The binder, an antibody Fv, covered a surface of loops and helices on a DUF6197 family protein from Devosiaceae. The site combined exposed aromatic side chains, an acidic stretch of helix and a lysine-bearing loop. All structures and binding outcomes described here were computed, not measured.

Target sequence: MMATVRENLIAAKALIDTPEKWGKGAYEPSPGCFCILGALFEASGRQTAYGAPYDAIERQLPWGNKSGIVKFNDAPETTHADIMALFDRAIAAQVEA

Starting design: VH: EVKLHQSGAELVNPGASVKISCKAPGYTLSSRYMEWVKQRPGHGLEWIGEINPGSGGTNYNEKFKDKATFTADTSSNTAYMQLSSLTSDDSAVYYCAKDNLVYWGQGTTVTVSS VL: DIELTQSPSSMYASLGERVTITCKASQDVYYLVNWFQQKPGKSPKTLIYHTNTLVDGVPSRFSGSGSGQDYSLIISSLEFEDMGIYYCLQAYDDTVTFGGGTKLELK

Modelled complex:
């Protein structure tokens, strides 16, 4: 069964839903911790970080920023709450579609 | 499986223009950048730039901003690159690519006659 | 622009040998490095993206590693079909850049 974009986003969010499960600098910067792309990869069944869930997250970031997901995730000022808000915006956008 | 299909080889005169197409039938061409790359023997690979078909936004490598123009037609899932004022230096194989250069088209050879 | 220095530029290797190709960036590229193979007359075939993520269908003998400025492609046991030219690229910067390539030939 193929999961929907919304389902994949929810699964990825759940993988990093506490600050201890989220990290910077790699897909999995320490065991059991993921960045945004690492969470998307894991939620895909370790198939790809790309695709419609990636696109949904990217659309919620500043215009024209190539590599924007990595830059946002890894920025020193970015907090776990910022990551959760980003996922929530992407998930909400899928309901409207 | 992403498959990108590019238009066929071009033999063109100096000073002319050429328009290369790249069709993405396994994608909706509305939300992700399409990348364009030039390859010449002895000069390696060069990134020309990219277009976001959904927004129309473009980013050009400064080296190519006066050479290349990107457009896209989301209804046909096709992106285009026009090369203008062709010289022998423009003779190359040109690729389109998607998903941050993970999936590549088959290439389009442009030969500028001298 | 971020310069990628790829080493070696060419090499000979035997079937079954472990092969390592390196790519050094002039500044931190935050794991956004892809590796692709190109055979004569063919289009690029991506093997690995984001340092160590295998593209679906690529044999598990291919792996990648690295961080910061230093990245590697590893072929654990060389096979005949692995002959060709290998390239790295970085897609972190607004302008994508490529390594110079490594030509891999059978000894």

Numbering is sequential along each chain, and binder residues are marked VH or VL. In the starting model, VL lay against target Y27, F41, S67, V70 and K71, while VH reached target Y54, D55, E58, R59 and K66. Both chains met target Y50. Each variant was made from the incumbent, the best design so far, and compared with it.

## Variant 1: VH G57P and VL Y92N

VH G57, in CDR-H2, had no persistent target contact. VL Y92, in CDR-L3, rested against target K71 and hydrogen-bonded through its backbone to target S67. In the variant with proline and asparagine at these positions, predicted recognition of the target was poorer, and the starting design stayed.

No reliable pose emerged. Proline may have strained its loop, or the tyrosine ring may have been missed, but the effects could not be separated.

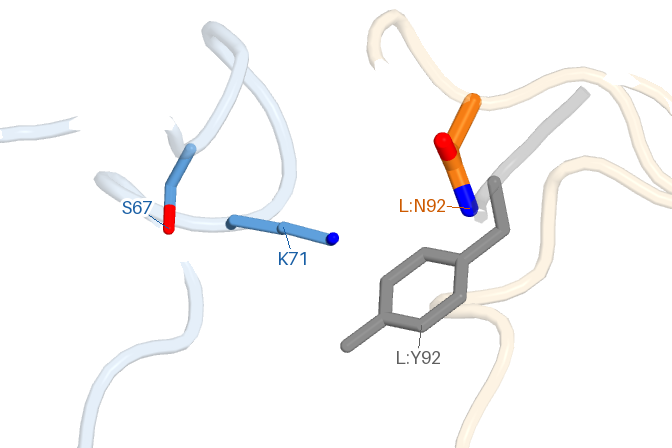
VL Y92N beside target S67 and K71, with the old side chain gray, the new one orange and target residues blue. In every panel, a dashed line is a polar contact in that particular model; the description keeps to bonds found in a majority of the models.

## Variant 2: VH R32N and VL Y30T

VH R32, in CDR-H1, lay against target Y54 and D55 and formed salt bridges with D55 and E58. VL Y30, in CDR-L1, only grazed target V70 and D74. With both substitutions, the binder was predicted to bind more tightly and became the incumbent.

VH N32 made a backbone hydrogen bond to target D55, while VL T30 stayed peripheral. The salt bridges were evidently dispensable, perhaps because desolvating and immobilizing arginine offset their value. Neither substitution could be credited alone.

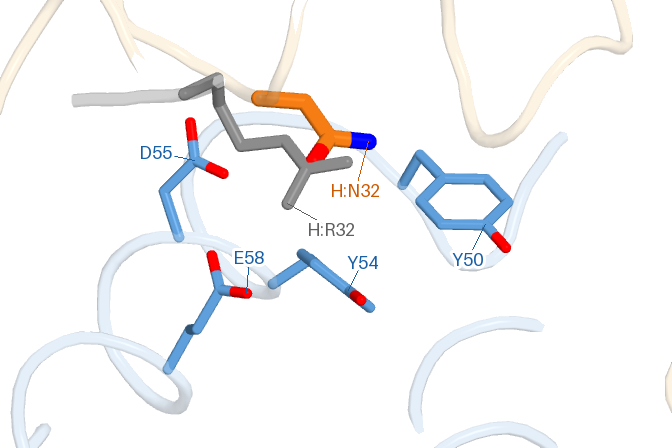
VH R32N with target Y50, Y54, D55 and E58.

## Variant 3: VL T53R

VL T53, in CDR-L2, touched target F41. Introducing arginine raised predicted binding, and the substitution was carried forward.

VL R53 lay against both target Y27 and F41. Its reach, and the ability of its flat, charged tip to rest on aromatic rings, probably helped. Elsewhere, VH Y33 gained contacts with target G64 and N65, while VH N100 lost its packing against target Y50.

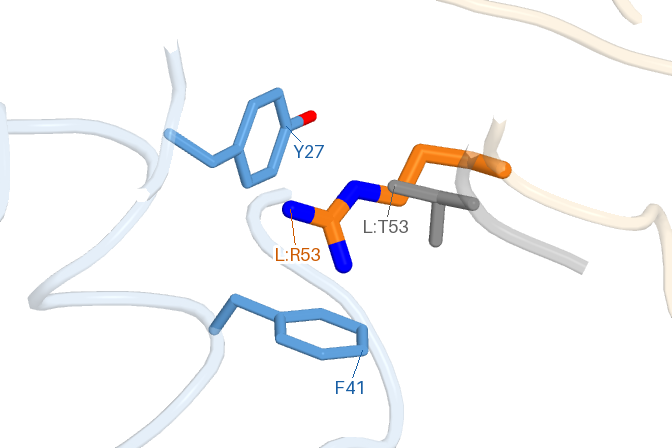
VL T53R with target Y27 and F41.

## Variant 4: VH D99R

VH D99, in CDR-H3, made only glancing contact with target Y50. In the arginine variant, modelled recognition was poorer, so aspartate stayed.

VH R99 packed against target Y50, but VH W47 lost contact with target K66. Reversing the charge may have made the binder less hospitable to that lysine.

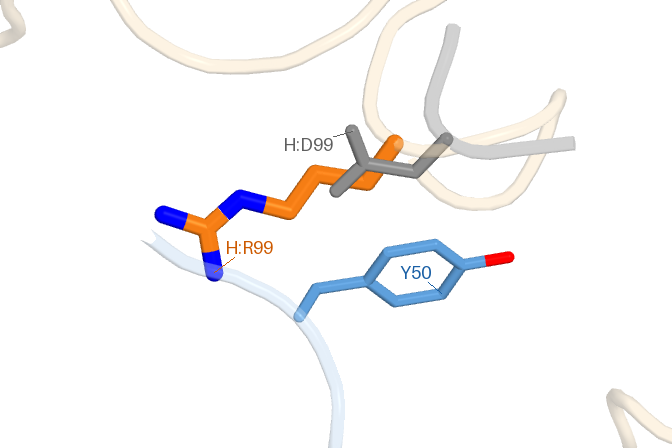
VH D99R with target Y50.

## Variant 5: VL A91K

The backbone of VL A91, in CDR-L3, hydrogen-bonded to target S67. With lysine there, the binder was predicted to bind far more loosely, and the incumbent stood.

VL K91 merely brushed target S67, and VH Y33 lost its hydrogen bonds to the backbone of target G64 and N65. A flexible, positively charged side chain probably sat poorly beside the loop carrying target K66.

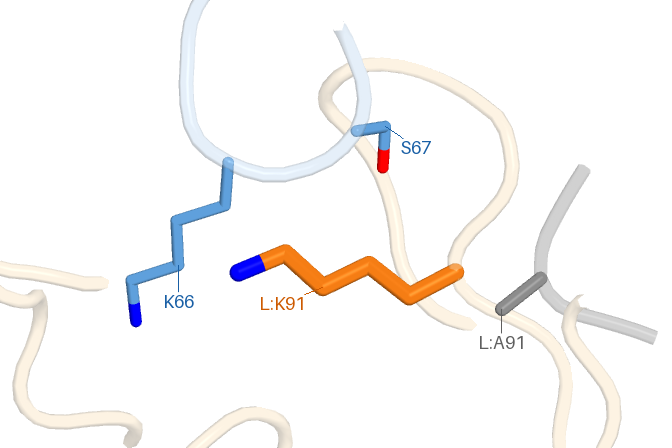
VL A91K with target K66 and S67.

## Variant 6: VH S30Q

VH S30, in CDR-H1, scarcely reached target D55. Introducing glutamine left predicted binding about the same, and the substitution was not kept.

VH Q30 found no lasting contact, suggesting an edge position where either polar side chain could face solvent.

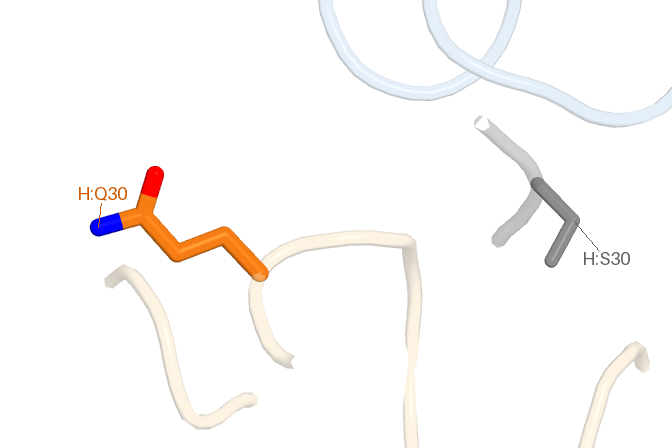
VH S30Q, with the old binder laid onto the new pose and no target residue close enough to draw.

## Variant 7: VL Y31E and VL L32M

In CDR-L1, VL Y31 covered target G25, A26, Y27 and V70, and VL L32 also met V70. In the glutamate and methionine variant, predicted recognition was far poorer, and both substitutions were dropped.

The complex could not be modelled with confidence. Replacing a broad ring with a charge against a largely nonpolar patch was a plausible cause, though methionine may also have fitted badly.

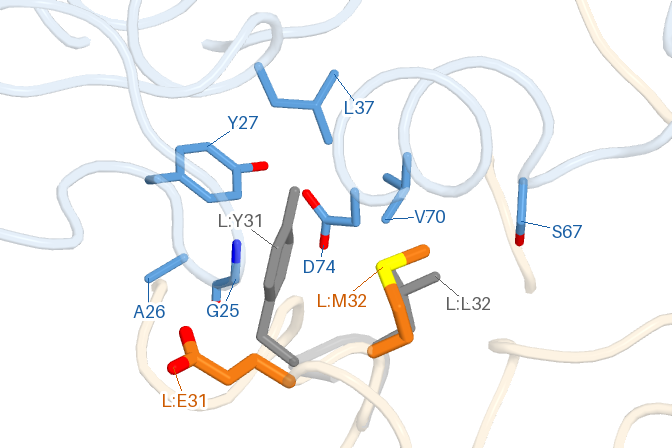
VL Y31E and L32M laid onto the earlier design's pose, with target G25, A26, Y27, L37, S67, V70 and D74.

## Variant 8: VH L29F and VL R53Q

VH L29, in CDR-H1, had no consistent target contact, whereas VL R53 spanned target Y27 and F41. With phenylalanine and glutamine in their places, the binder was expected to bind more loosely and was set aside.

VH F29 remained out of contact, and VL Q53 kept target Y27 but lost F41. Packing around target K66 also thinned. The shorter reach of glutamine offered an explanation, although an indirect effect of VH F29 remained possible.

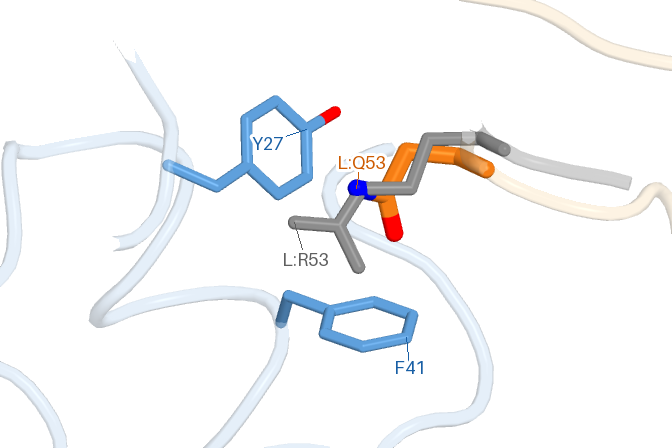
VL R53Q with target Y27 and F41.

## Variant 9: VL H50V

VL H50, in CDR-L2, sat against target Y27 and Y50 and hydrogen-bonded to Y27. Introducing valine sharply lowered predicted binding, so histidine was retained.

VL V50 still touched target Y27 but lost the hydrogen bond and the contact with target Y50. These tyrosines seemed to favor a flat, polar ring, and contacts gained elsewhere did not compensate.

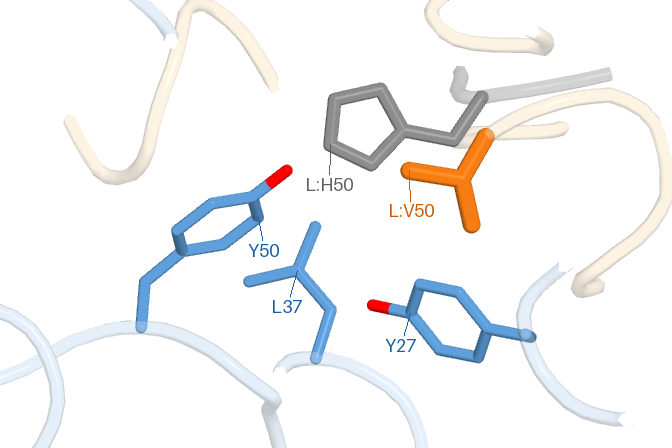
VL H50V with target Y27, L37 and Y50.

## Variant 10: VH Y33F and VH D99E

VH Y33, in CDR-H1, lay along target G64, N65 and K66, hydrogen-bonding to the backbone of G64 and N65. VH D99 skimmed target Y50. In the doubly substituted variant, computed recognition was essentially intact, and the incumbent remained.

VH F33 kept the packing without the hydrogen bonds, and VH E99 settled against target Y50 with its negative charge preserved. The ring may have mattered more than the hydroxyl, unless a gain from glutamate masked a loss.

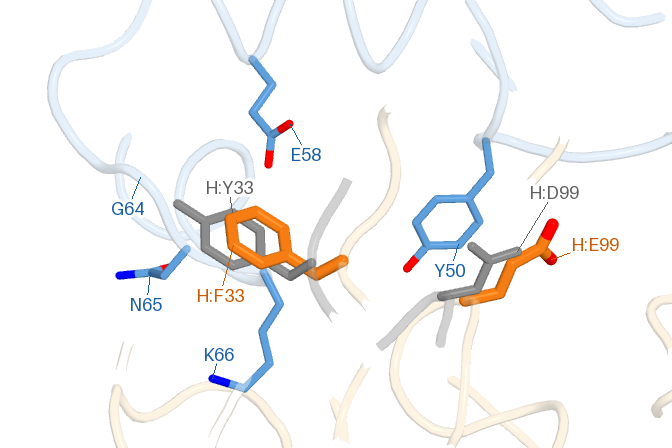
VH Y33F and D99E with target Y50, E58, G64, N65 and K66.

## Variant 11: VH L29T and VL R53Y

VH L29 had no regular partner on the target, and VL R53 rested on target Y27 and F41. With threonine and tyrosine, the binder was predicted to bind much like the incumbent, which stayed.

VH T29 lightly touched target G51, A52 and D55, and VL Y53 contacted both target Y27 and F41. Spanning both rings therefore appeared more important than positive charge, though the paired substitution limited that inference.

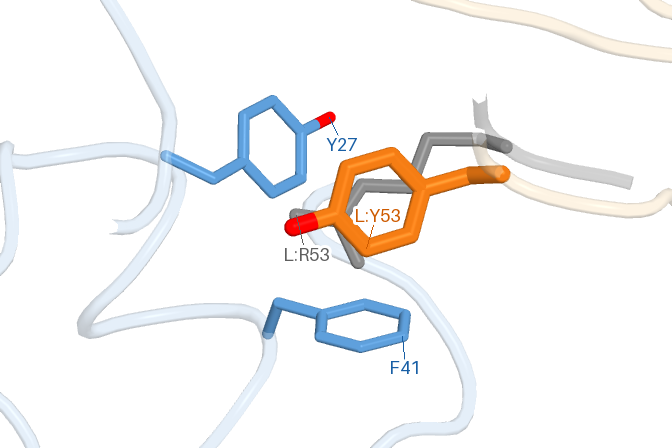
VL R53Y with target Y27 and F41.

## Variant 12: VL D94G

VL D94, in CDR-L3, formed a salt bridge with target K71. Introducing glycine lowered modelled binding, and the substitution was discarded.

VL G94 made a backbone hydrogen bond to target K66, and VH E35 gained a salt bridge to that lysine. However, the bridge to target K71 vanished, as did packing by VL Y92 and V96. Glycine may have loosened the loop as well as removing a charge.

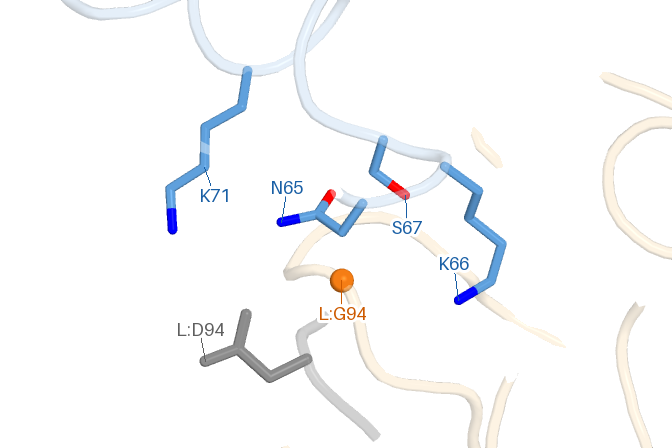
VL D94G with target N65, K66, S67 and K71.

## Variant 13: VL A91H

VL A91 held target S67 through a backbone hydrogen bond. In the histidine variant, predicted recognition was better, making it the incumbent.

VL H91 kept that bond and added a side-chain hydrogen bond to target S67. VH S31 and N32 gained hydrogen bonds to target R59 and D55, respectively, although VL D94 lost its salt bridge. Rigid and mostly neutral, histidine probably offered the serine a partner without the charge that lysine had brought.

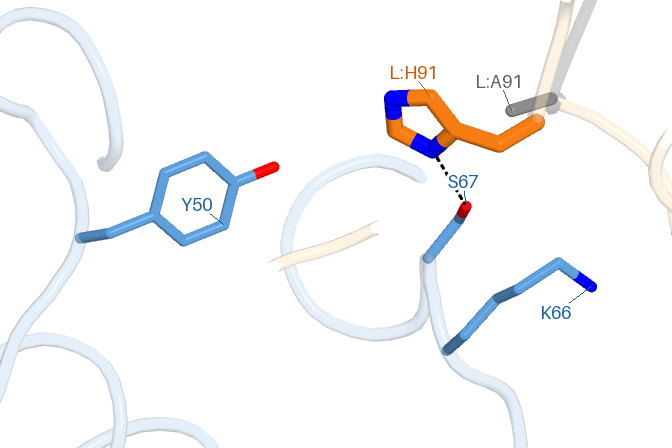
VL A91H with target Y50, K66 and S67.

## Variant 14: VL Y49T

The framework residue VL Y49 leaned on target Y50 and hydrogen-bonded to the backbone of target A49. With threonine there, the binder was predicted to bind much more loosely, so tyrosine stayed.

VL T49 made no sustained contact, and the hydrogen bonds just gained by VH S31 and N32 disappeared. Threonine also carries a hydroxyl, but was presumably too short to reach the target.

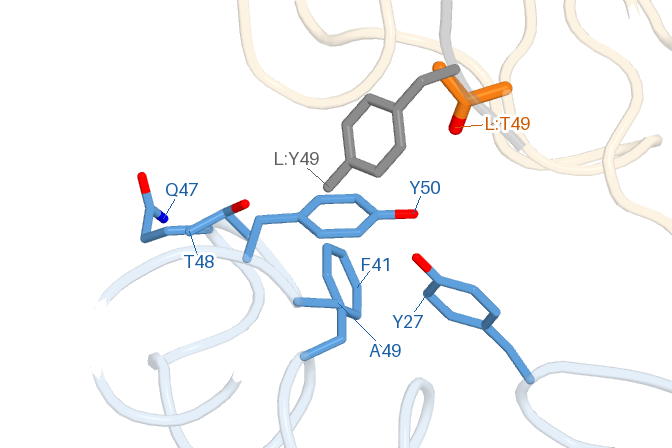
VL Y49T with target Y27, F41, Q47, T48, A49 and Y50.

## Variant 15: VL L32S

VL L32 made a hydrophobic contact with target V70. Introducing serine greatly lowered predicted binding, and leucine was kept.

There was no dependable pose from which to read new contacts. A small polar side chain probably left target V70 poorly covered.

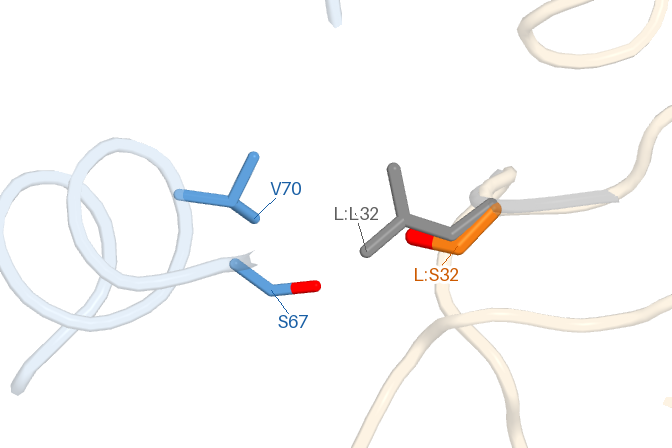
VL L32S laid onto the earlier design's pose, with target S67 and V70.

## The resulting design

The best design was variant 13, carrying VH R32N with VL Y30T, T53R and A91H. Its predicted binding was far better than that of the starting design, and its interface was modelled with moderate confidence.

Final design: VH: EVKLHQSGAELVNPGASVKISCKAPGYTLSSNYMEWVKQRPGHGLEWIGEINPGSGGTNYNEKFKDKATFTADTSSNTAYMQLSSLTSDDSAVYYCAKDNLVYWGQGTTVTVSS VL: DIELTQSPSSMYASLGERVTITCKASQDVTYLVNWFQQKPGKSPKTLIYHTNRLVDGVPSRFSGSGSGQDYSLIISSLEFEDMGIYYCLQHYDDTVTFGGGTKLELK

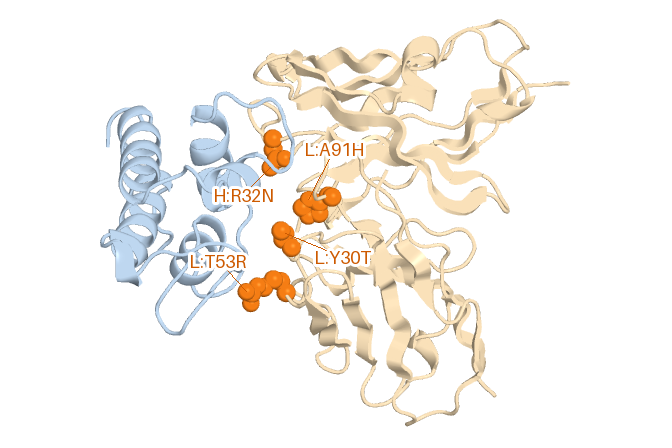
The whole final complex, with the target pale blue, the binder pale orange and side chains that differ from the start as orange spheres.

## What the target wanted

Around target Y27, F41 and Y50, the predictions favored rings able to hydrogen-bond, namely VL Y49 and H50, with a side chain at VL 53 large enough to span target Y27 and F41. Arginine served despite lying near the like-charged target R46, and tyrosine appeared comparable. Around target G25 to Y27 and V70, they favored aromatic and hydrophobic cover from VL Y31 and L32, although only the leucine was tested alone.

Along the target loop from G64 to S67, the models preferred histidine at VL 91 and aspartate over glycine at VL 94. An aromatic ring at VH 33 lined this loop, and VH E50, never varied, paired with target K66. Small polar residues at VH 31 and 32 met target R59 and D55, and VH 99 fared better acidic than basic.

The predictions argued against lysine at VL 91, arginine at VH 99 and the pairing of VH G57P with VL Y92N. They weighed heavily against trading VL L32, Y49 or H50 for small side chains.